Interviewer: The binder covers a patch of strands and neighbouring loops on a LysM domain-containing protein from Bacillota, a surface that mixes hydrophobic side chains with polar and charged ones.

The target sequence is: MHYTVKVGDTLPSICQRFRVEVDDVLRINPSIRTVHHRLVVGQVIRLPATVVVDCPVPEPVLERIIPTAAGVTVRIVSLTRRRIPERVLICRVRGTRVISCIVVIRFTCALGWQTIFRRDDIGLPLQFMDTCCLLGDDREQVIIGGMSVTRNNPGLCFMVLGWHNDQVVELVNHLHTPIPQGTVRVEGSRLVVGSSTGQTSYVWNGSSMVESR

The starting minibinder is: MSQMPFPDGAEAEKVIRYIRALIEADPGMSAEEIIDKAIRRFGLPDTPEMREVLRDHIDSIRADEQ

Computed backbone of the complex, before any changes:
Amino acid sequence: MHYTVKVGDTLPSICQRFRVEVDDVLRINPSIRTVHHRLVVGQVIRLPATVVVDCPVPEPVLERIIPTAAGVTVRIVSLTRRRIPERVLICRVRGTRVISCIVVIRFTCALGWQTIFRRDDIGLPLQFMDTCCLLGDDREQVIIGGMSVTRNNPGLCFMVLGWHNDQVVELVNHLHTPIPQGTVRVEGSRLVVGSSTGQTSYVWNGSSMVESR
Amino acid sequence: MSQMPFPDGAEAEKVIRYIRALIEADPGMSAEEIIDKAIRRFGLPDTPEMREVLRDHIDSIRADEQ
Repeated sequence: MHYTVKVGDTLPSICQRFRVEVDDVLRINPSIRTVHHRLVVGQVIRLPATVVVDCPVPEPVLERIIPTAAGVTVRIVSLTRRRIPERVLICRVRGTRVISCIVVIRFTCALGWQTIFRRDDIGLPLQFMDTCCLLGDDREQVIIGGMSVTRNNPGLCFMVLGWHNDQVVELVNHLHTPIPQGTVRVEGSRLVVGSSTGQTSYVWNGSSMVESR
Repeated sequence: MSQMPFPDGAEAEKVIRYIRALIEADPGMSAEEIIDKAIRRFGLPDTPEMREVLRDHIDSIRADEQ
């Protein structure tokens, strides 16, 4: 769509009002070089035509992103506080229910849904996915996991994904280190992990999840 | 609040051990029969979510034996 600049408009204020990303506007308006570019009243700028809000990811998009999947669970997670929240997908590899993958996708008007994180060949069924708030702000994280059933090393396997340093990061990863008699929950902004030997709490210190007293 | 549709901690391991014992005693037992027995034995809710978790356990145990 096209927008004519009015008195008092800035690129940030226009992007906020129309719920579009500044980077997407810069990409489709090559005459605008930076977010600080001075706009002229009466200047016509292109805005992304569609904002996808709380809607299901279309089936053709899922097939393109995870063509080998059998069974897909999708969670809406505000990892970055973008107006269009990210989607976290867990799925099973076609032909086997015991190998899983995790995919995070983000929508932009220029490219549609794009993969920004992927873990394949996870050697257990992923059985739960829950959102949480561990970083002390309005951003959400996601806890994903399942139970290892091996005779010698059974227990809870889980991972926590969040946004840090402009990327999706594994804030906690116990996918390959089963926790005997394991439990995981969130209390306030604390990640509380139980095991056969007791309970440990973790908190965000600004750069990593660290054990708390 | 986390929603866990299945047992966790020590209870989950008891369910897993029971399923493994059934498979070892009768490797040909159907997944549906194993699921029905586990739900009854442990008083689990008979929901699609619970049945999926129990199916996962069965499939994982059988794959581990191959």

How do they meet?

Designer: The binder's opening loop lies on target Phe128, its first helix runs past target Met147, Val149 and Gln181, and its third helix faces target Gln127 and Arg92. These structures are predictions, and every change in binding is calculated from them rather than measured. Each round mutates the binder and is compared with the best design so far.

Interviewer: What happens with tyrosine in place of Phe6, tyrosine in place of Ile16 and tryptophan in place of Asp59?

Designer: Computed binding goes down sharply, and no reliable pose emerges. Originally, Phe6 rests on target Gln127 and Phe128, Ile16 on target Met147 and Val149, and Asp59 pairs with target Arg97. Added bulk or the lost charge could be responsible.

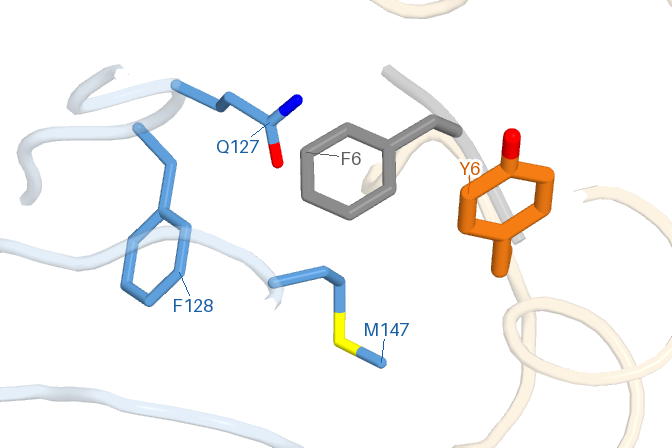
Tyrosine in place of Phe6, overlaid on the earlier pose near target Gln127, Phe128 and Met147, with the old side chain gray, the new orange and target residues blue. Throughout, dashed lines are the polar contacts of just the one model drawn; some don't hold up in repeat predictions, and the text doesn't count them.

Interviewer: And serine in place of Ala10, with methionine in place of Ser60?

Designer: Computed binding goes a long way down. Ser10 keeps alanine's contact with target Gln181, and Met60 settles against target Val98, Leu124, Pro125 and Val149, a pocket serine hardly reaches. But binder Gly9 loses its backbone hydrogen bond to target Gly182, and binder His57 leaves target Met147. Filling the pocket may lever the binder away elsewhere.

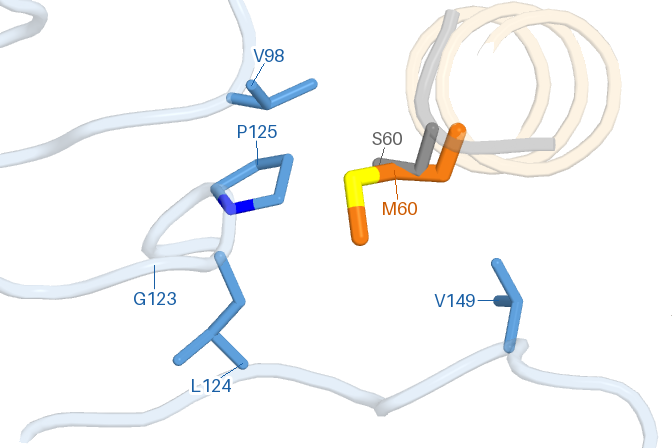
Methionine in place of Ser60, near target Val98, Leu124, Pro125 and Val149.

Interviewer: What about lysine in place of Ala10 and glutamine in place of Glu13?

Designer: Computed binding goes down. Both first-helix positions still touch target Gln181, but Glu13's hydrogen bond to its backbone disappears. A charged carboxylate may be the better acceptor there, though the lysine could also contribute.

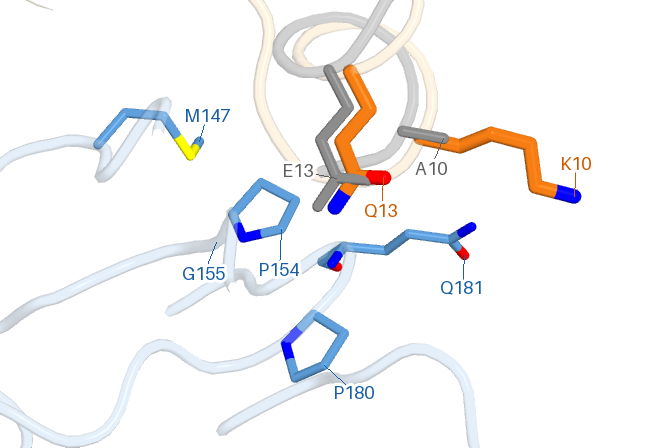
Lysine in place of Ala10 and glutamine in place of Glu13, near target Pro180 and Gln181.

Interviewer: Next come glutamate in place of Ser2, threonine in place of Ala10 and leucine in place of Ile16.

Designer: Computed binding goes down steeply, with no dependable placement. Ser2 only grazes the target to begin with, while Ala10 and Ile16 sit against it. Shape may matter at those positions, since even leucine branches differently from isoleucine.

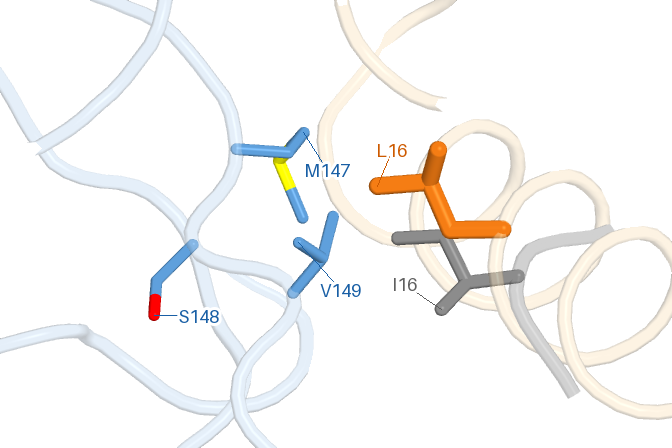
Leucine in place of Ile16, near target Met147, Ser148 and Val149.

Interviewer: How about lysine in place of both Ile16 and His57?

Designer: Down goes computed binding, by a large margin, and the pose is uncertain. Both original residues cover target Met147 and Val149, a hydrophobic patch where burying positive charges is probably costly.

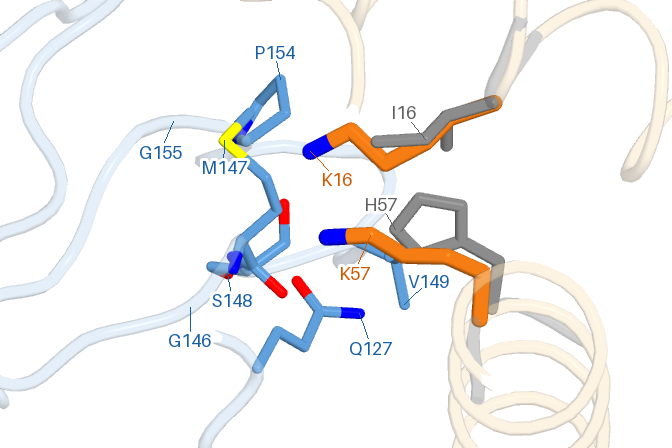
Lysine in place of Ile16 and His57, overlaid on the earlier pose near target Gln127, Met147 and Val149.

Interviewer: And lysine in place of Phe6, with tryptophan in place of His57?

Designer: Computed binding goes up, making this the best design so far. Lys6 keeps phenylalanine's contact with target Phe128, reaches target Val184 and forms a salt bridge with target Asp130. Trp57 still covers target Met147 and Val149, and adds a hydrogen bond to target Gln127. Each offers a nonpolar surface plus a polar group, which seems to suit this mixed site. The pose also shifts, bringing binder Pro7 onto target Phe128, Met147 and Leu156. Both mutations carry forward, and the credit can't be divided.

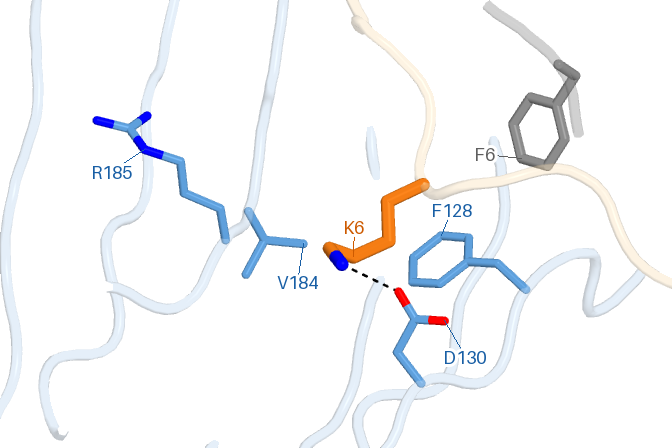
Lysine in place of Phe6, with the old binder overlaid on the new pose near target Phe128, Asp130 and Val184.

Interviewer: What follows from glycine in place of Met1, valine in place of Glu13 and asparagine in place of Val53?

Designer: Computed binding goes down. Position 1 stays free of lasting contacts, and Asn53 meets target Gln127 much as valine does. Val13 touches target Pro154 but cannot make glutamate's hydrogen bond to target Gln181, the likeliest cost.

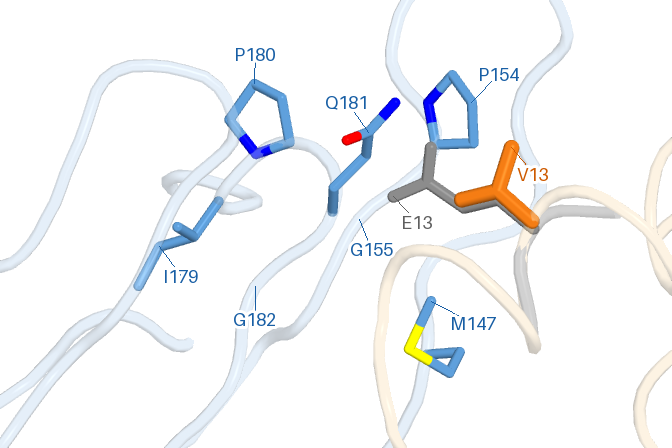
Valine in place of Glu13, near target Pro154 and Gln181.

Interviewer: Take asparagine in place of Gly9, glutamate in place of Ala12 and methionine in place of Ser60.

Designer: This round sends computed binding far down, without a credible pose. Gly9 normally bonds backbone to backbone with target Gly182, and Ala12 lies on target Met147. Larger polar residues may not fit such close quarters, and Met60 again adds bulk.

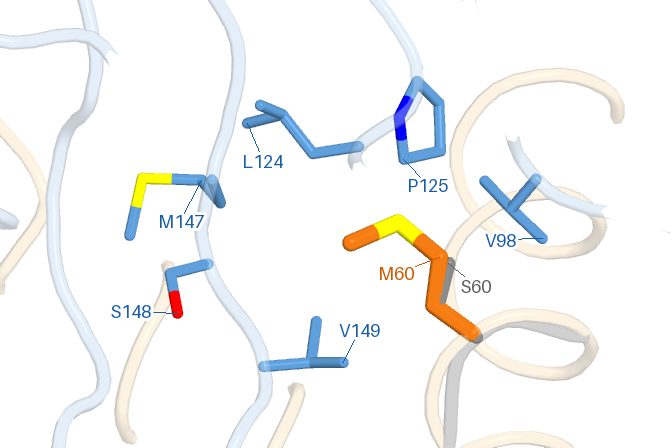
Methionine in place of Ser60, overlaid on the earlier pose near target Val98, Pro125 and Val149.

Interviewer: What about alanine in place of Arg20 and aspartate in place of Glu24?

Designer: Computed binding goes down. Asp24 preserves the salt bridge with target Arg151. Ala20 removes a like charge beside that arginine, but gives up contact with it and a hydrogen bond to the backbone of target Val149. Those interactions may outweigh the repulsion.

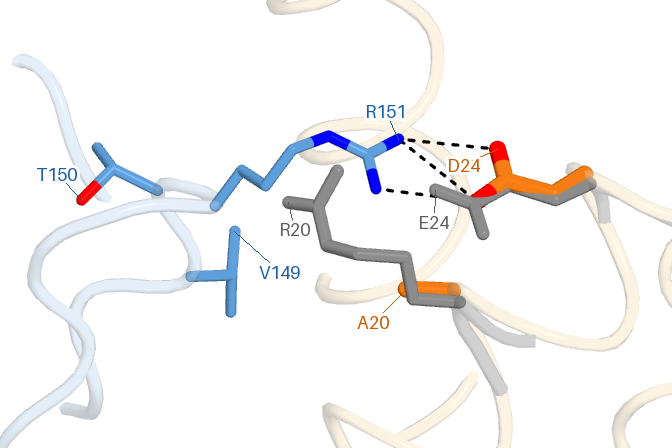
Alanine in place of Arg20 and aspartate in place of Glu24, near target Val149 and Arg151.

Interviewer: Now glycine in place of Met1, alanine in place of Ser60 and aspartate in place of Glu65.

Designer: Computed binding goes up, and all three join the best design so far. Gly1 brushes target Thr73, and Asp65 retains the salt bridge with target Arg151. Ala60 rests on target Pro125, which serine scarcely touches, and binder Asp59 gains contact with target Arg92. A small nonpolar residue may fit at 60 without crowding, though these modest changes don't single out a cause.

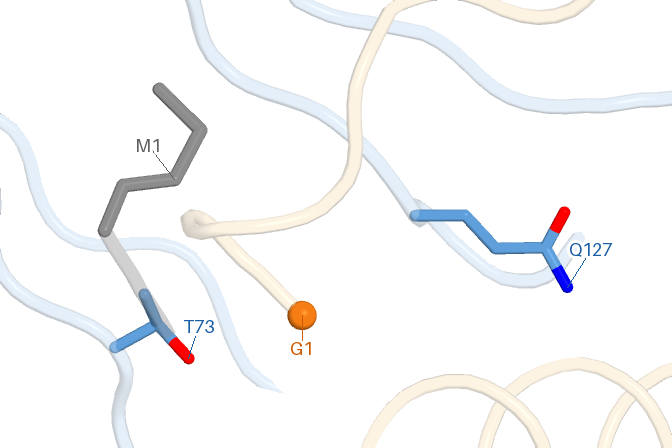
Glycine in place of Met1, with the old binder overlaid on the new pose near target Thr73 and Gln127.

Interviewer: And isoleucine in place of Lys6, leucine in place of Pro7 and glutamate in place of Ala63?

Designer: With those, computed binding goes down. Glu63 gains a hydrogen bond to the backbone of target Val98. However, Ile6 keeps only target Phe128, losing the salt bridge, and Leu7 abandons proline's hydrophobic contacts. Proline's rigid ring may help hold the loop against the target.

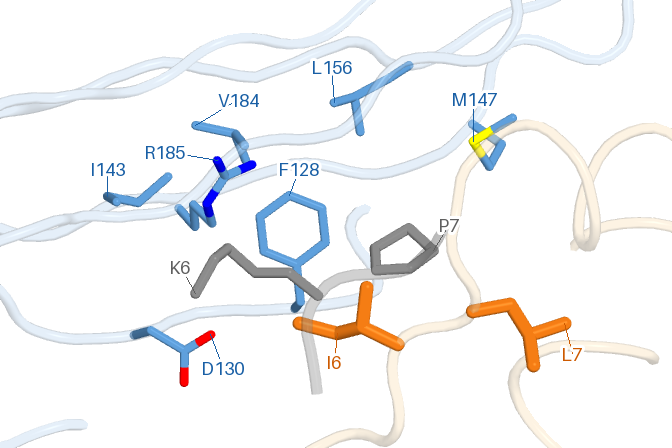
Isoleucine in place of Lys6 and leucine in place of Pro7, near target Phe128, Asp130 and Leu156.

Interviewer: What of glutamine in place of Ser2 and histidine in place of Gly9?

Designer: Computed binding goes down heavily. Gln2 loses serine's faint contacts. His9 still hydrogen bonds to target Gly182 and adds contact with target Leu156 and Thr183, but binder Lys6 no longer lies against target Phe128, Asp130 or Val184. A side chain at 9 may displace the loop.

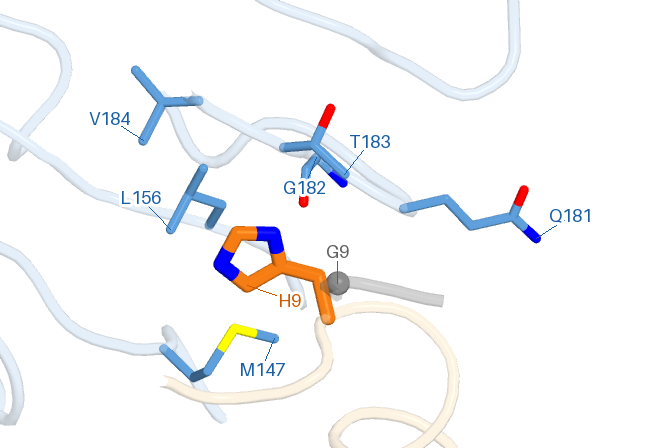
Histidine in place of Gly9, near target Leu156, Gly182 and Thr183.

Interviewer: How do tyrosine in place of Glu13 and aspartate in place of Val53 fare?

Designer: They take computed binding far down. Tyr13 reaches target Pro154 but loses contact with target Met147 and the hydrogen bond to target Gln181. Asp53 pairs with target Arg92, while binder Asp59 loses that arginine and binder Ala60 leaves target Pro125. The new salt bridge seems to come at the expense of existing contacts.

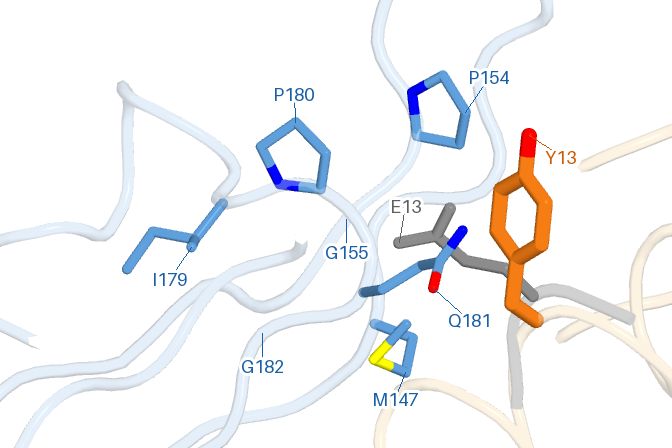
Tyrosine in place of Glu13, near target Met147, Pro154 and Gln181.

Interviewer: And histidine in place of Ala10, with isoleucine in place of Glu13?

Designer: Again computed binding goes down sharply. His10 adds a hydrogen bond to target Gln181, but Ile13, lying on target Met147 and Pro154, cannot bond to the Gln181 backbone. Every replacement for Glu13 has lost that bond, suggesting it matters, although each comes with other mutations.

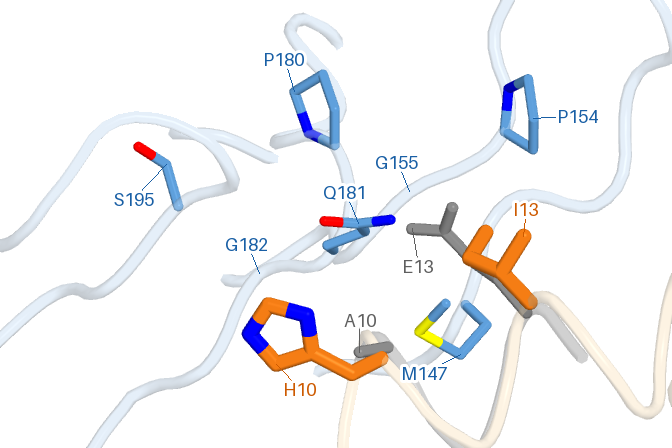
Histidine in place of Ala10 and isoleucine in place of Glu13, near target Met147, Pro154 and Gln181.

Interviewer: What about aspartate in place of Arg20 and threonine in place of Trp57?

Designer: Computed binding goes down a great deal, and no convincing pose remains. Aspartate might attract target Arg151, but cannot donate arginine's hydrogen bond to target Val149. Threonine is probably too small to replace tryptophan across target Gln127, Met147 and Val149.

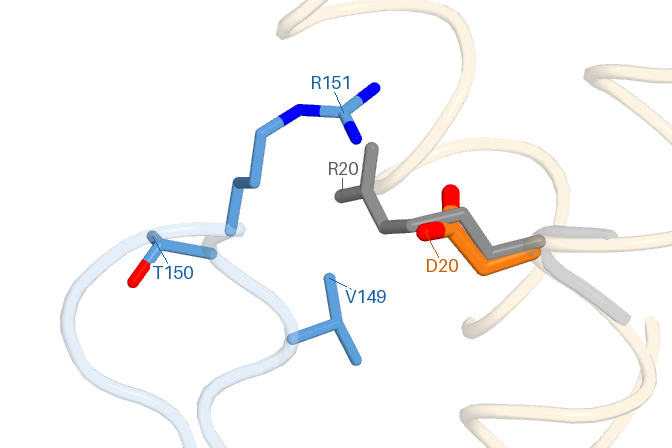
Aspartate in place of Arg20, overlaid on the earlier pose near target Val149, Thr150 and Arg151.

Interviewer: And leucine in place of Gln3, with asparagine in place of Val53?

Designer: Computed binding goes up, so both are kept. Where glutamine has no lasting contact, Leu3 nestles against target Thr73, Gln127, Phe128 and Met129, and binder Met4 gains a backbone hydrogen bond with target Gln127. Asn53 keeps valine's backbone bond to Gln127 and adds another through its side chain. Leucine plausibly anchors the loop; asparagine also appears in an earlier setback, so its own contribution is uncertain.

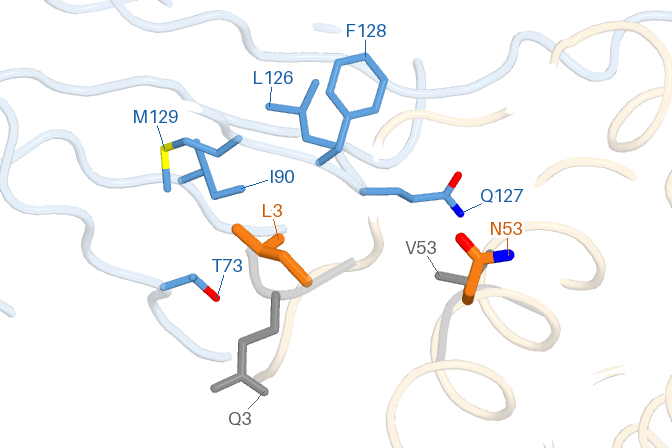
Leucine in place of Gln3 and asparagine in place of Val53, near target Thr73, Gln127, Phe128 and Met129.

Interviewer: Which design comes out best overall?

Designer: That one, with computed binding far above the start and a confidently predicted interface. It carries the new Gly1, Leu3, Lys6, Asn53, Trp57, Ala60 and Asp65.

Its sequence is: GSLMPKPDGAEAEKVIRYIRALIEADPGMSAEEIIDKAIRRFGLPDTPEMRENLRDWIDAIRADDQ

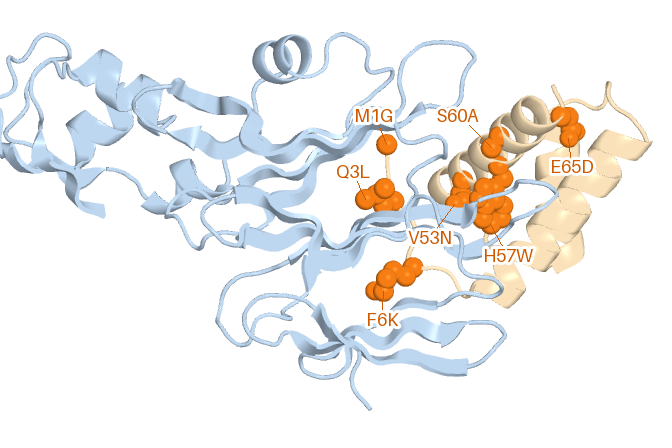
The final complex, with the target pale blue, the binder pale orange and side chains that differ from the start as orange spheres.

Interviewer: So what does this target want from a binder?

Designer: The predictions favor hydrophobic cover for target Phe128, Met147 and Val149, supplied by binder Leu3, Pro7, Ile16 and Trp57, with Trp57 and Asn53 hydrogen bonding to target Gln127. Around that core, they favor matched charges: binder Lys6 for target Asp130, acids at binder 56 and 59 for target Arg92, and acids at 24 and 65 for target Arg151. Binder Glu13 and Arg20 supply hydrogen bonds to the target backbone, while binder positions 9, 10, 12 and 60 fare best small.

Since mutations come in groups, individual preferences remain inferences. Still, the predictions argue against putting charges on the hydrophobic patch, crowding the small positions, or gaining a new contact by sacrificing an established one.